# Designing a minibinder for urease accessory protein UreE

A methionine on a strand of UreE offers a flexible, nonpolar surface in a site that also holds several lysines. The target, from Hyphomicrobiales, belongs to a family that delivers nickel to urease.

Target sequence: MSIISSIIGHVADLKNPKKIDMLELTSEERVSPHFAATTQLGRQLRVSFPRGAELQDGDVLCFDDETAVVVKAKDEDLLFLKPGDDRIAWWAACYQLGNFHRPARFREDGILTPDDPLAAQMLHRLGIAIEHVCAPFVGRRFGAAGAHHQHDHETDAHHAARHHDH

Starting 64-residue minibinder: MFEFISAEEAAEKFGVTPDQIDRLNTNGSSIVVIGKYENGRLVAELLAIRIGDNEYQYFAVEYQ

Here is the predicted structure of the unmutated complex.
Amino acid sequence: MSIISSIIGHVADLKNPKKIDMLELTSEERVSPHFAATTQLGRQLRVSFPRGAELQDGDVLCFDDETAVVVKAKDEDLLFLKPGDDRIAWWAACYQLGNFHRPARFREDGILTPDDPLAAQMLHRLGIAIEHVCAPFVGRRFGAAGAHHQHDHETDAHHAARHHDH
Amino acid sequence: MFEFISAEEAAEKFGVTPDQIDRLNTNGSSIVVIGKYENGRLVAELLAIRIGDNEYQYFAVEYQ
Repeated sequence: MSIISSIIGHVADLKNPKKIDMLELTSEERVSPHFAATTQLGRQLRVSFPRGAELQDGDVLCFDDETAVVVKAKDEDLLFLKPGDDRIAWWAACYQLGNFHRPARFREDGILTPDDPLAAQMLHRLGIAIEHVCAPFVGRRFGAAGAHHQHDHETDAHHAARHHDH
Repeated sequence: MFEFISAEEAAEKFGVTPDQIDRLNTNGSSIVVIGKYENGRLVAELLAIRIGDNEYQYFAVEYQ
């Protein structure tokens, strides 16, 4: 069993990888500081990161024998909220997600939150356009369930590097 | 095990282009997974790793 305590880099930046072994992880697993996992090819890993760290889609956990073990963010059932012309309704929706303790991920094009009938009803009553999607629960996060700390110190460099690389 | 293949091989075996993969990758993921089915059975998978705008590096596995 391999113990993983740091990320080598991103798969797009690897030089001449010949083989890929995938580790598919939910959003909850990706923010977990400690977990055991099995790659698609059966390689057993123990992941141990500082609290507040998050594994991202494309992160390389190890690269040996020309094989890269790469994180794939699993698809999850989500609501995707897009801002419309009513800016006040949009700000009210963002407030209510927090007020109801709903986890959220913030993207340039909108907000993701886990699919939940009560959240969908609340958003609908505010007139917010929502889409049901099966997609990775990724994006910038703040103080949500499954995250025990604000990410201002630990995620800013990671998110800035990722945002800058887009 | 996903093994490196050329863009030409990916196009030949899976019939995909970078434009088609961009359309599938609506959320901008670093890794796009594409299955090849014959008679309802998954016979191969392609990993398209995004390395730039409309640019991918490919890996594939075939199942028996």

All structures and outcomes here are computed rather than measured, with each effect drawn from a comparison of modelled interfaces. Each design mutates the working design, the best so far, and its mutations carry forward only if it does better.

## 1. F2I and N27G

What happens with F2I in the binder's first strand and N27G in a loop?

Prediction: A large predicted loss, with no reliable placement of the binder. Binder Phe2 had paired its backbone with target Ile20 and packed against Ile20 and Met22, while binder Asn27 hardly reached the target. Isoleucine may cover that patch poorly, though glycine could also loosen the loop.

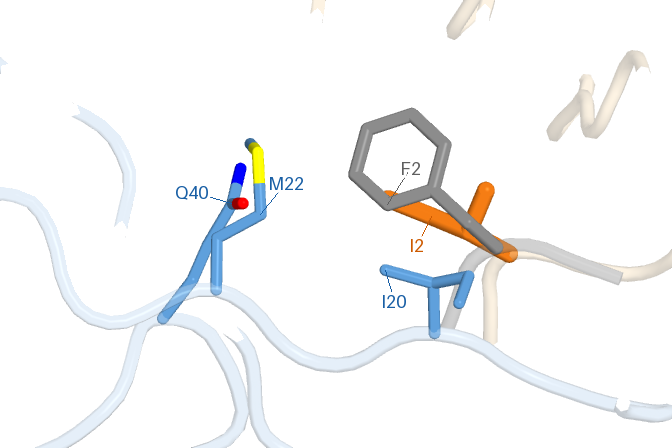
F2I near target Ile20, Met22 and Gln40, with the old side chain gray, the new one orange and target residues blue. Throughout, dashed lines are the polar contacts of just the one model drawn; the text goes by what most predictions agree on, which may be fewer bonds.

## 2. E3W and F59L

How do the strand mutations E3W and F59L fare?

Prediction: Predicted affinity is much lower, and the binder's position becomes uncertain. Binder Phe59 had lain across target Pro17 through Ile20, whereas binder Glu3 was peripheral. Leucine probably cannot span that stretch, although the bulky tryptophan may contribute.

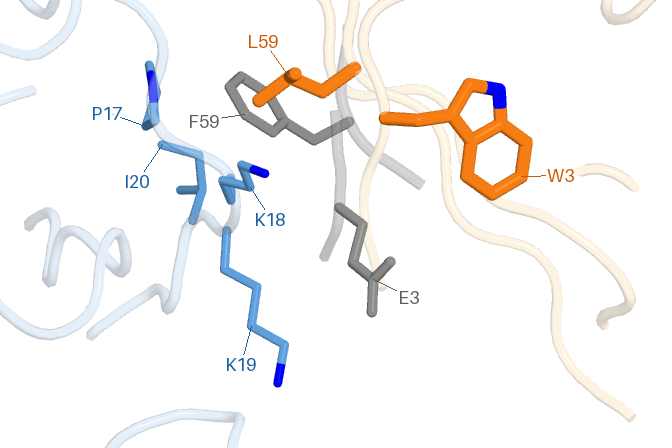
F59L and E3W beside target Pro17 through Ile20.

## 3. M1Y and E3Q

What follows from M1Y and E3Q at the binder's N-terminus?

Prediction: The pair is predicted to weaken binding. Binder Tyr1 keeps methionine's contacts with target Lys19 and Leu41 but loses Thr67. Binder Gln3 settles against target Lys19, yet lacks the negative charge that may have attracted it.

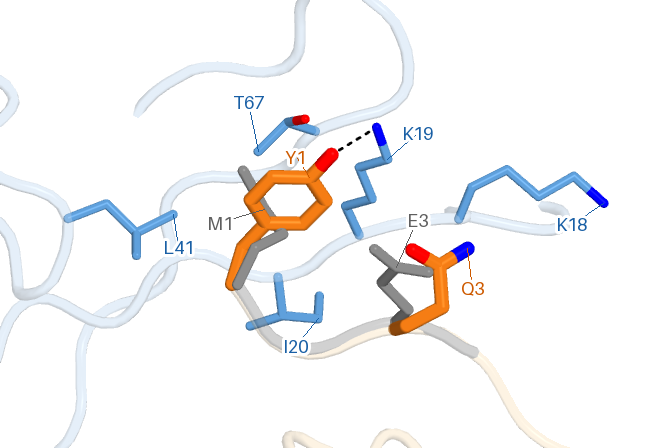
M1Y and E3Q with target Lys19, Leu41 and Thr67.

## 4. F2I and Q57L

What if F2I comes with Q57L in the fourth strand?

Prediction: This is predicted to destabilize the complex severely. No dependable arrangement emerges. Binder Gln57 had only grazed target Pro17, so losing the binder's Phe2 ring is the likelier cause.

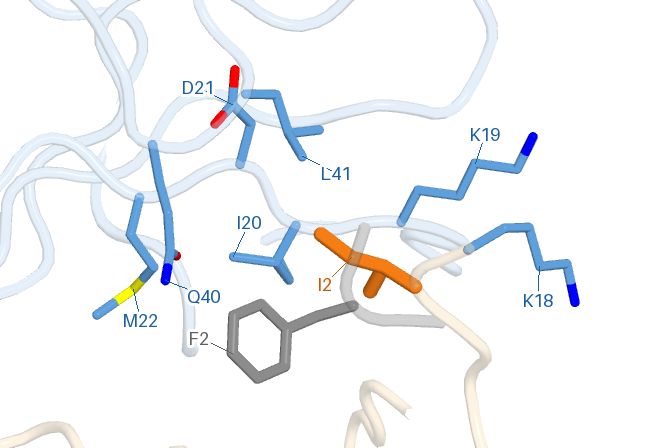
F2I, overlaid on the earlier pose, near target Ile20 and Met22.

## 5. F2I and R50Q

And F2I with R50Q in the third strand?

Prediction: Again, predicted affinity is far lower, without a trustworthy pose. Binder Arg50 had only brushed target Ala12. The recurring F2I is the natural suspect, though it is never tested alone.

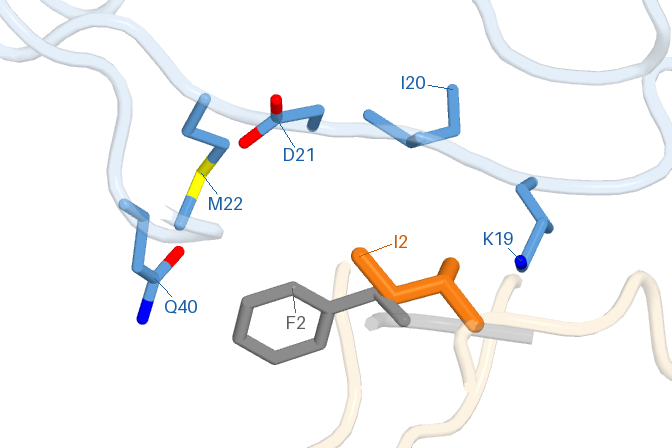
F2I facing target Ile20, Met22 and Gln40.

## 6. S30D and L47T

How does the binder respond to S30D in a loop and L47T in the third strand?

Prediction: Binding is predicted to weaken sharply, leaving the pose unresolved. Binder Ser30 had hydrogen-bonded to target His10 and lain against Asp57, which could repel another aspartate. Binder Leu47 had covered target Ile20 and Met22, where threonine offers less nonpolar surface.

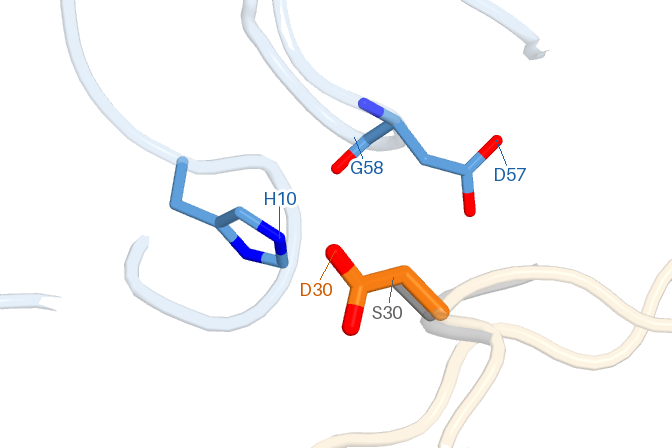
S30D, overlaid on the earlier pose, near target His10, Asp57 and Gly58.

## 7. S29Y and V33F

What do S29Y in a loop and V33F in the second strand do?

Prediction: They bring a large predicted loss. Both positions had been marginal. Now binder Phe33 meets target Met22 and Lys72, and binder Tyr29 reaches Ala157 and His158 in the target's tail. However, the binder shifts and its Ser30 loses a backbone hydrogen bond to target Asp57, suggesting that the added bulk displaces it.

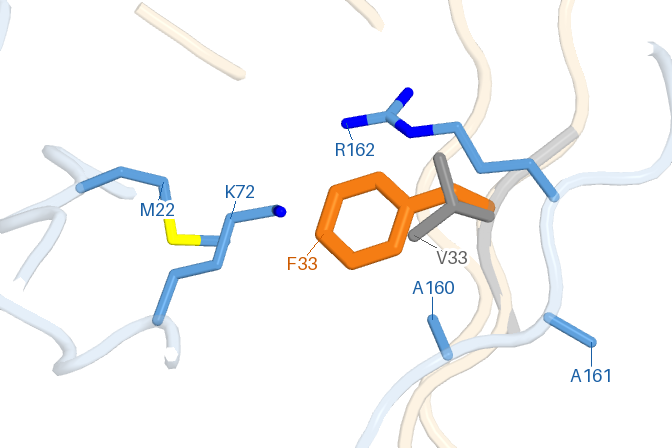
V33F near target Met22 and Lys72, with the old binder overlaid on the new pose.

## 8. F2V and E3Q

What results from F2V and E3Q in the first strand?

Prediction: Predicted affinity is much lower, and the binder cannot be placed reliably. Valine, like isoleucine, suits a strand but probably cannot replace a ring against target Ile20 and Met22. E3Q may add to the cost.

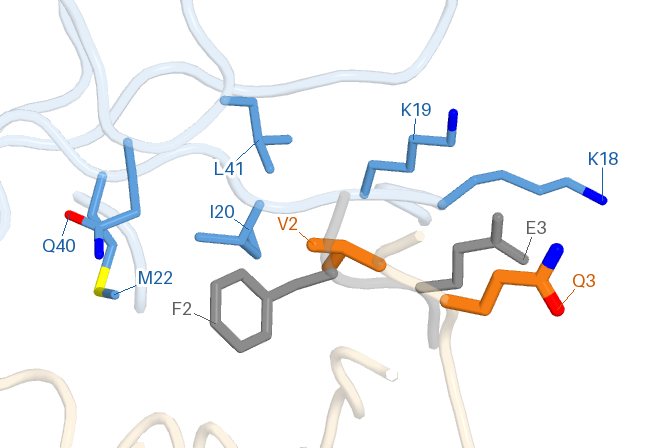
F2V and E3Q near target Lys19, Ile20 and Met22.

## 9. F4L and N27Y

How do F4L in the first strand and N27Y in a loop fare?

Prediction: A predicted gain, making this the working design. Binder Leu4 retains phenylalanine's backbone pairing and packing with target Lys18. Binder Tyr27 rests on target Leu112 and Ala135, where asparagine made little contact. That added nonpolar coverage plausibly helps, though neither mutation is isolated.

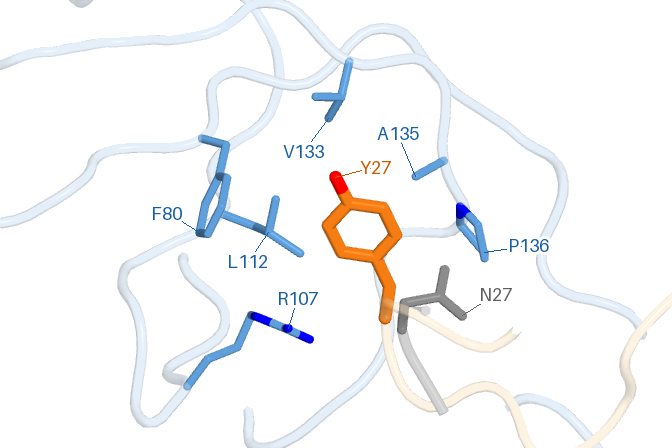
N27Y among target Leu112, Ala135 and Pro136.

## 10. L47E and Y63M

What is the effect of the strand mutations L47E and Y63M?

Prediction: They are predicted to destabilize the complex greatly. Binder Glu47 still touches target Met22 but leaves Ile20, and binder Phe2 loses its backbone pairing. A charge probably suits this nonpolar patch badly. Y63M removes only a faint contact with target Gln40.

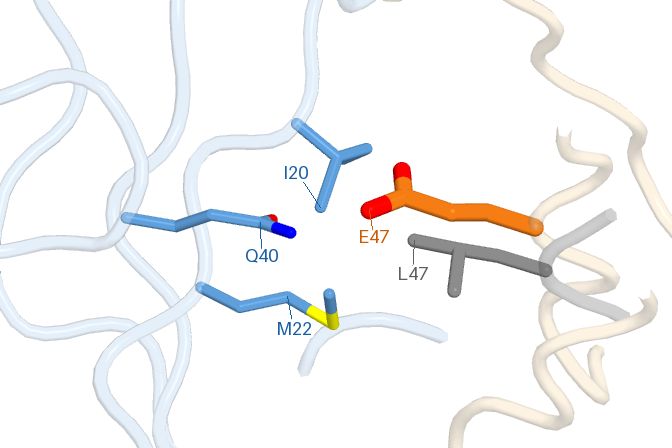
L47E beside target Ile20, Met22 and Gln40.

## 11. I31D and Q57L

What if the loop mutation I31D accompanies Q57L?

Prediction: The predicted loss is large, and no credible pose remains. Binder Ile31 had leaned on target Lys72, with a backbone hydrogen bond to Asp57. Aspartate removes nonpolar surface and may repel that acidic neighbor. The share due to Q57L is unknown.

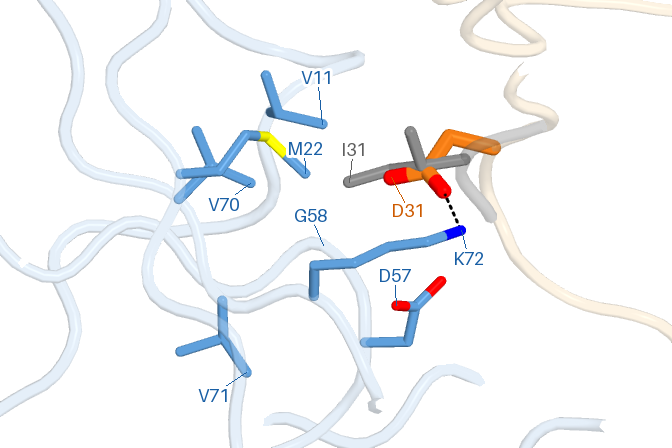
I31D among target Met22, Asp57, Val70 and Lys72.

## 12. L4I and T26Q

What comes of L4I in the first strand and T26Q in a loop?

Prediction: Predicted affinity is higher, and both mutations carry forward. Their own contacts do not explain why: binder Ile4 still pairs with target Lys18, and binder Gln26 keeps a backbone hydrogen bond to target Arg107. Nearby, binder Ser29 and Ser30 gain hydrogen bonds to target Asp57, while some other contacts lapse.

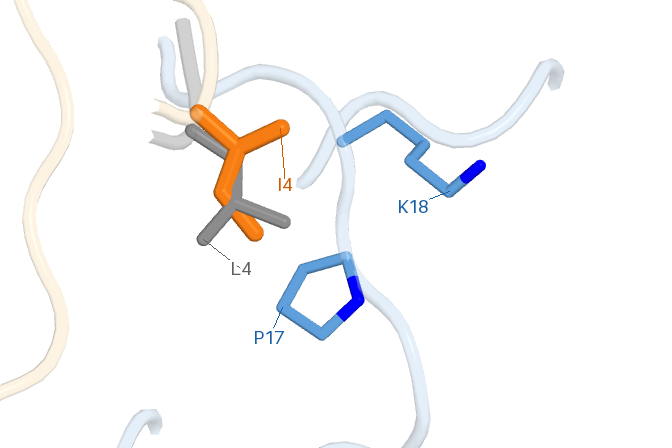
L4I next to target Pro17 and Lys18.

## 13. I31E and Y63N

How does the working design take I31E and Y63N?

Prediction: They are predicted to weaken binding greatly, with no reliable pose. Binder Ile31 had been nestled against target Met22, Val70 and Lys72, while binder Tyr63 had no lasting contact. Glutamate, like aspartate, seems ill suited to this largely nonpolar spot.

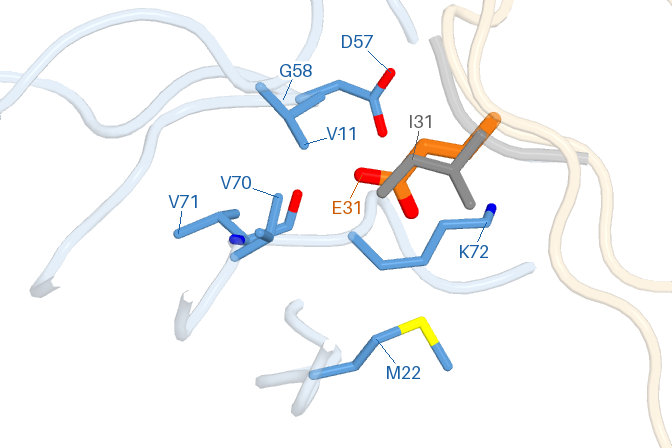
I31E, overlaid on the earlier pose, near target Met22, Val70 and Lys72.

## 14. V33W and Q57I

What happens with the strand mutations V33W and Q57I?

Prediction: A large predicted loss follows. Binder Trp33 only skims target Lys72, and binder Ile57 loses glutamine's faint contact with target Pro17. The binder shifts and its loop hydrogen bonds rearrange. As with V33F, a ring may be too bulky here.

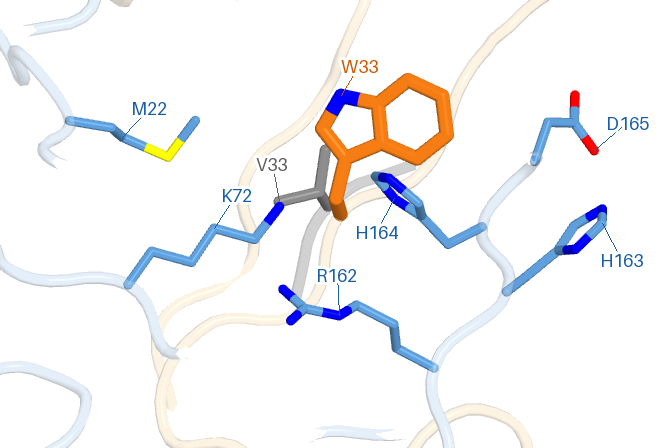
V33W near target Met22, Lys72 and His163.

## 15. V33Q and R50K

What about the strand mutations V33Q and R50K?

Prediction: Together they are predicted to stabilize the complex, and both join the working design. Binder Gln33 lies against target Lys72, which valine scarcely reached, while binder Lys50 stays as peripheral as arginine. A slender polar side chain may suit this charged edge, though the credit cannot be divided.

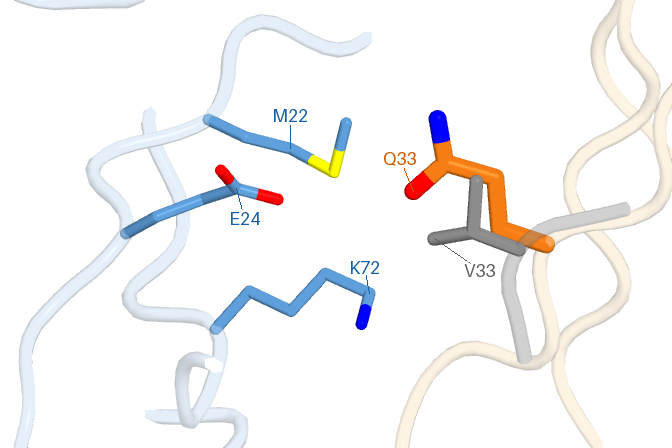
V33Q with target Met22, Glu24 and Lys72.

## 16. M1Y and I51F

What do M1Y and the third-strand mutation I51F produce?

Prediction: Predicted affinity is far lower. Binder Tyr1 adds contacts with target Asp21 and Thr67, and binder Phe51 stays on target Ala12. However, binder Gln57 and Phe59 lose target Pro17 and Lys19, respectively. The larger rings may disturb neighboring packing.

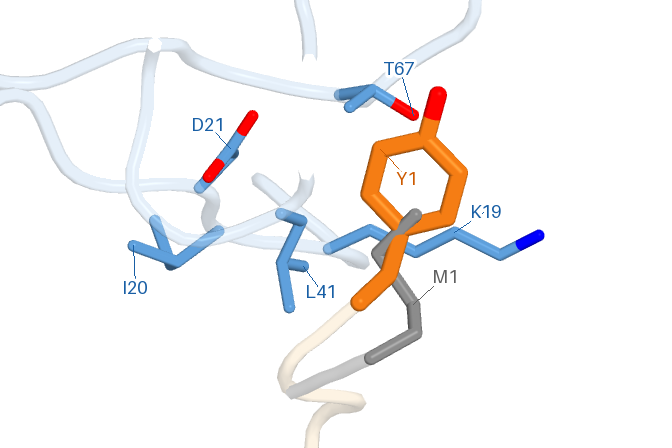
M1Y among target Lys19, Asp21, Leu41 and Thr67.

## 17. Q26L and Q57L

What follows when Q26L and Q57L replace two glutamines?

Prediction: Binding is predicted to weaken markedly. Binder Leu26 keeps the backbone hydrogen bond to target Arg107, and binder Leu57 stays on target Pro17, so local contacts explain little. Elsewhere, binder Tyr27 leaves target Pro136, and binder Ser30 loses a hydrogen bond to target Asp57.

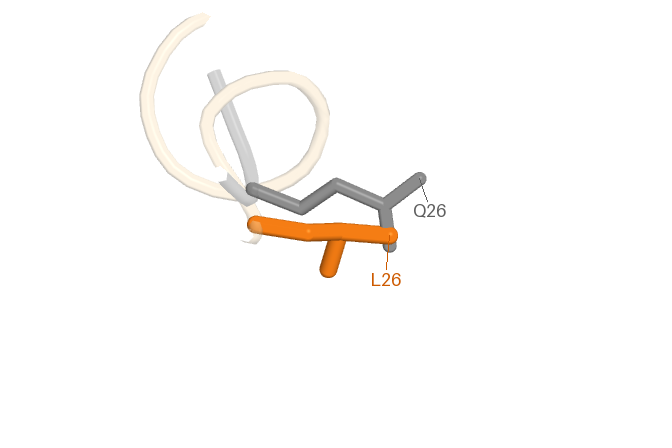
Q26L, with no target residue close enough to be drawn.

## What this target wants

Design 15 is the best overall, with predicted affinity far higher than at the start. It carries F4I, T26Q, N27Y, V33Q and R50K.

Final sequence: MFEIISAEEAAEKFGVTPDQIDRLNQYGSSIVQIGKYENGRLVAELLAIKIGDNEYQYFAVEYQ

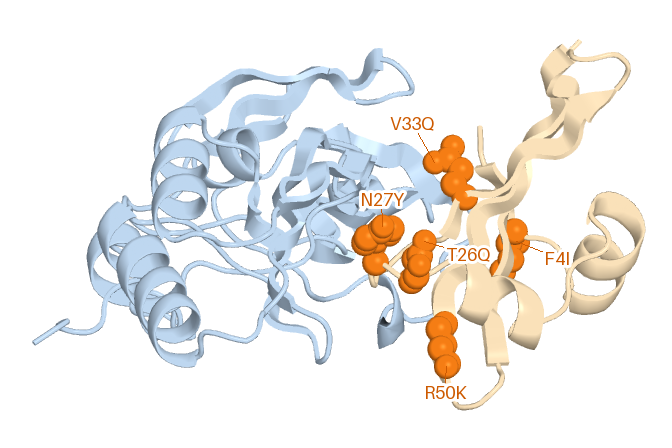
The final complex, with the target pale blue, the binder pale orange and side chains that differ from the start as orange spheres.

The predictions favor a binder strand whose positions 2 and 4 pair with the backbone of target Ile20 and Lys18. Around it, they favor nonpolar cover: binder Phe2 and Leu47 on target Ile20 and Met22, binder Phe59 along target Pro17 through Ile20, and binder Ile31 on target Met22 and Val70. They also favor the binder's small, polar Ser30 at target His10 and Asp57, its aromatic Tyr27 on target Leu112, Ala135 and Pro136, and its flexible Gln33 beside target Lys72.

Because mutations come in pairs, advice on single positions is inferred. In the binder, the predictions argue against smaller aliphatic side chains at 2 or 59, acidic ones at 30, 31 or 47, aromatic rings at 1 or 33, and leucine or isoleucine at 57.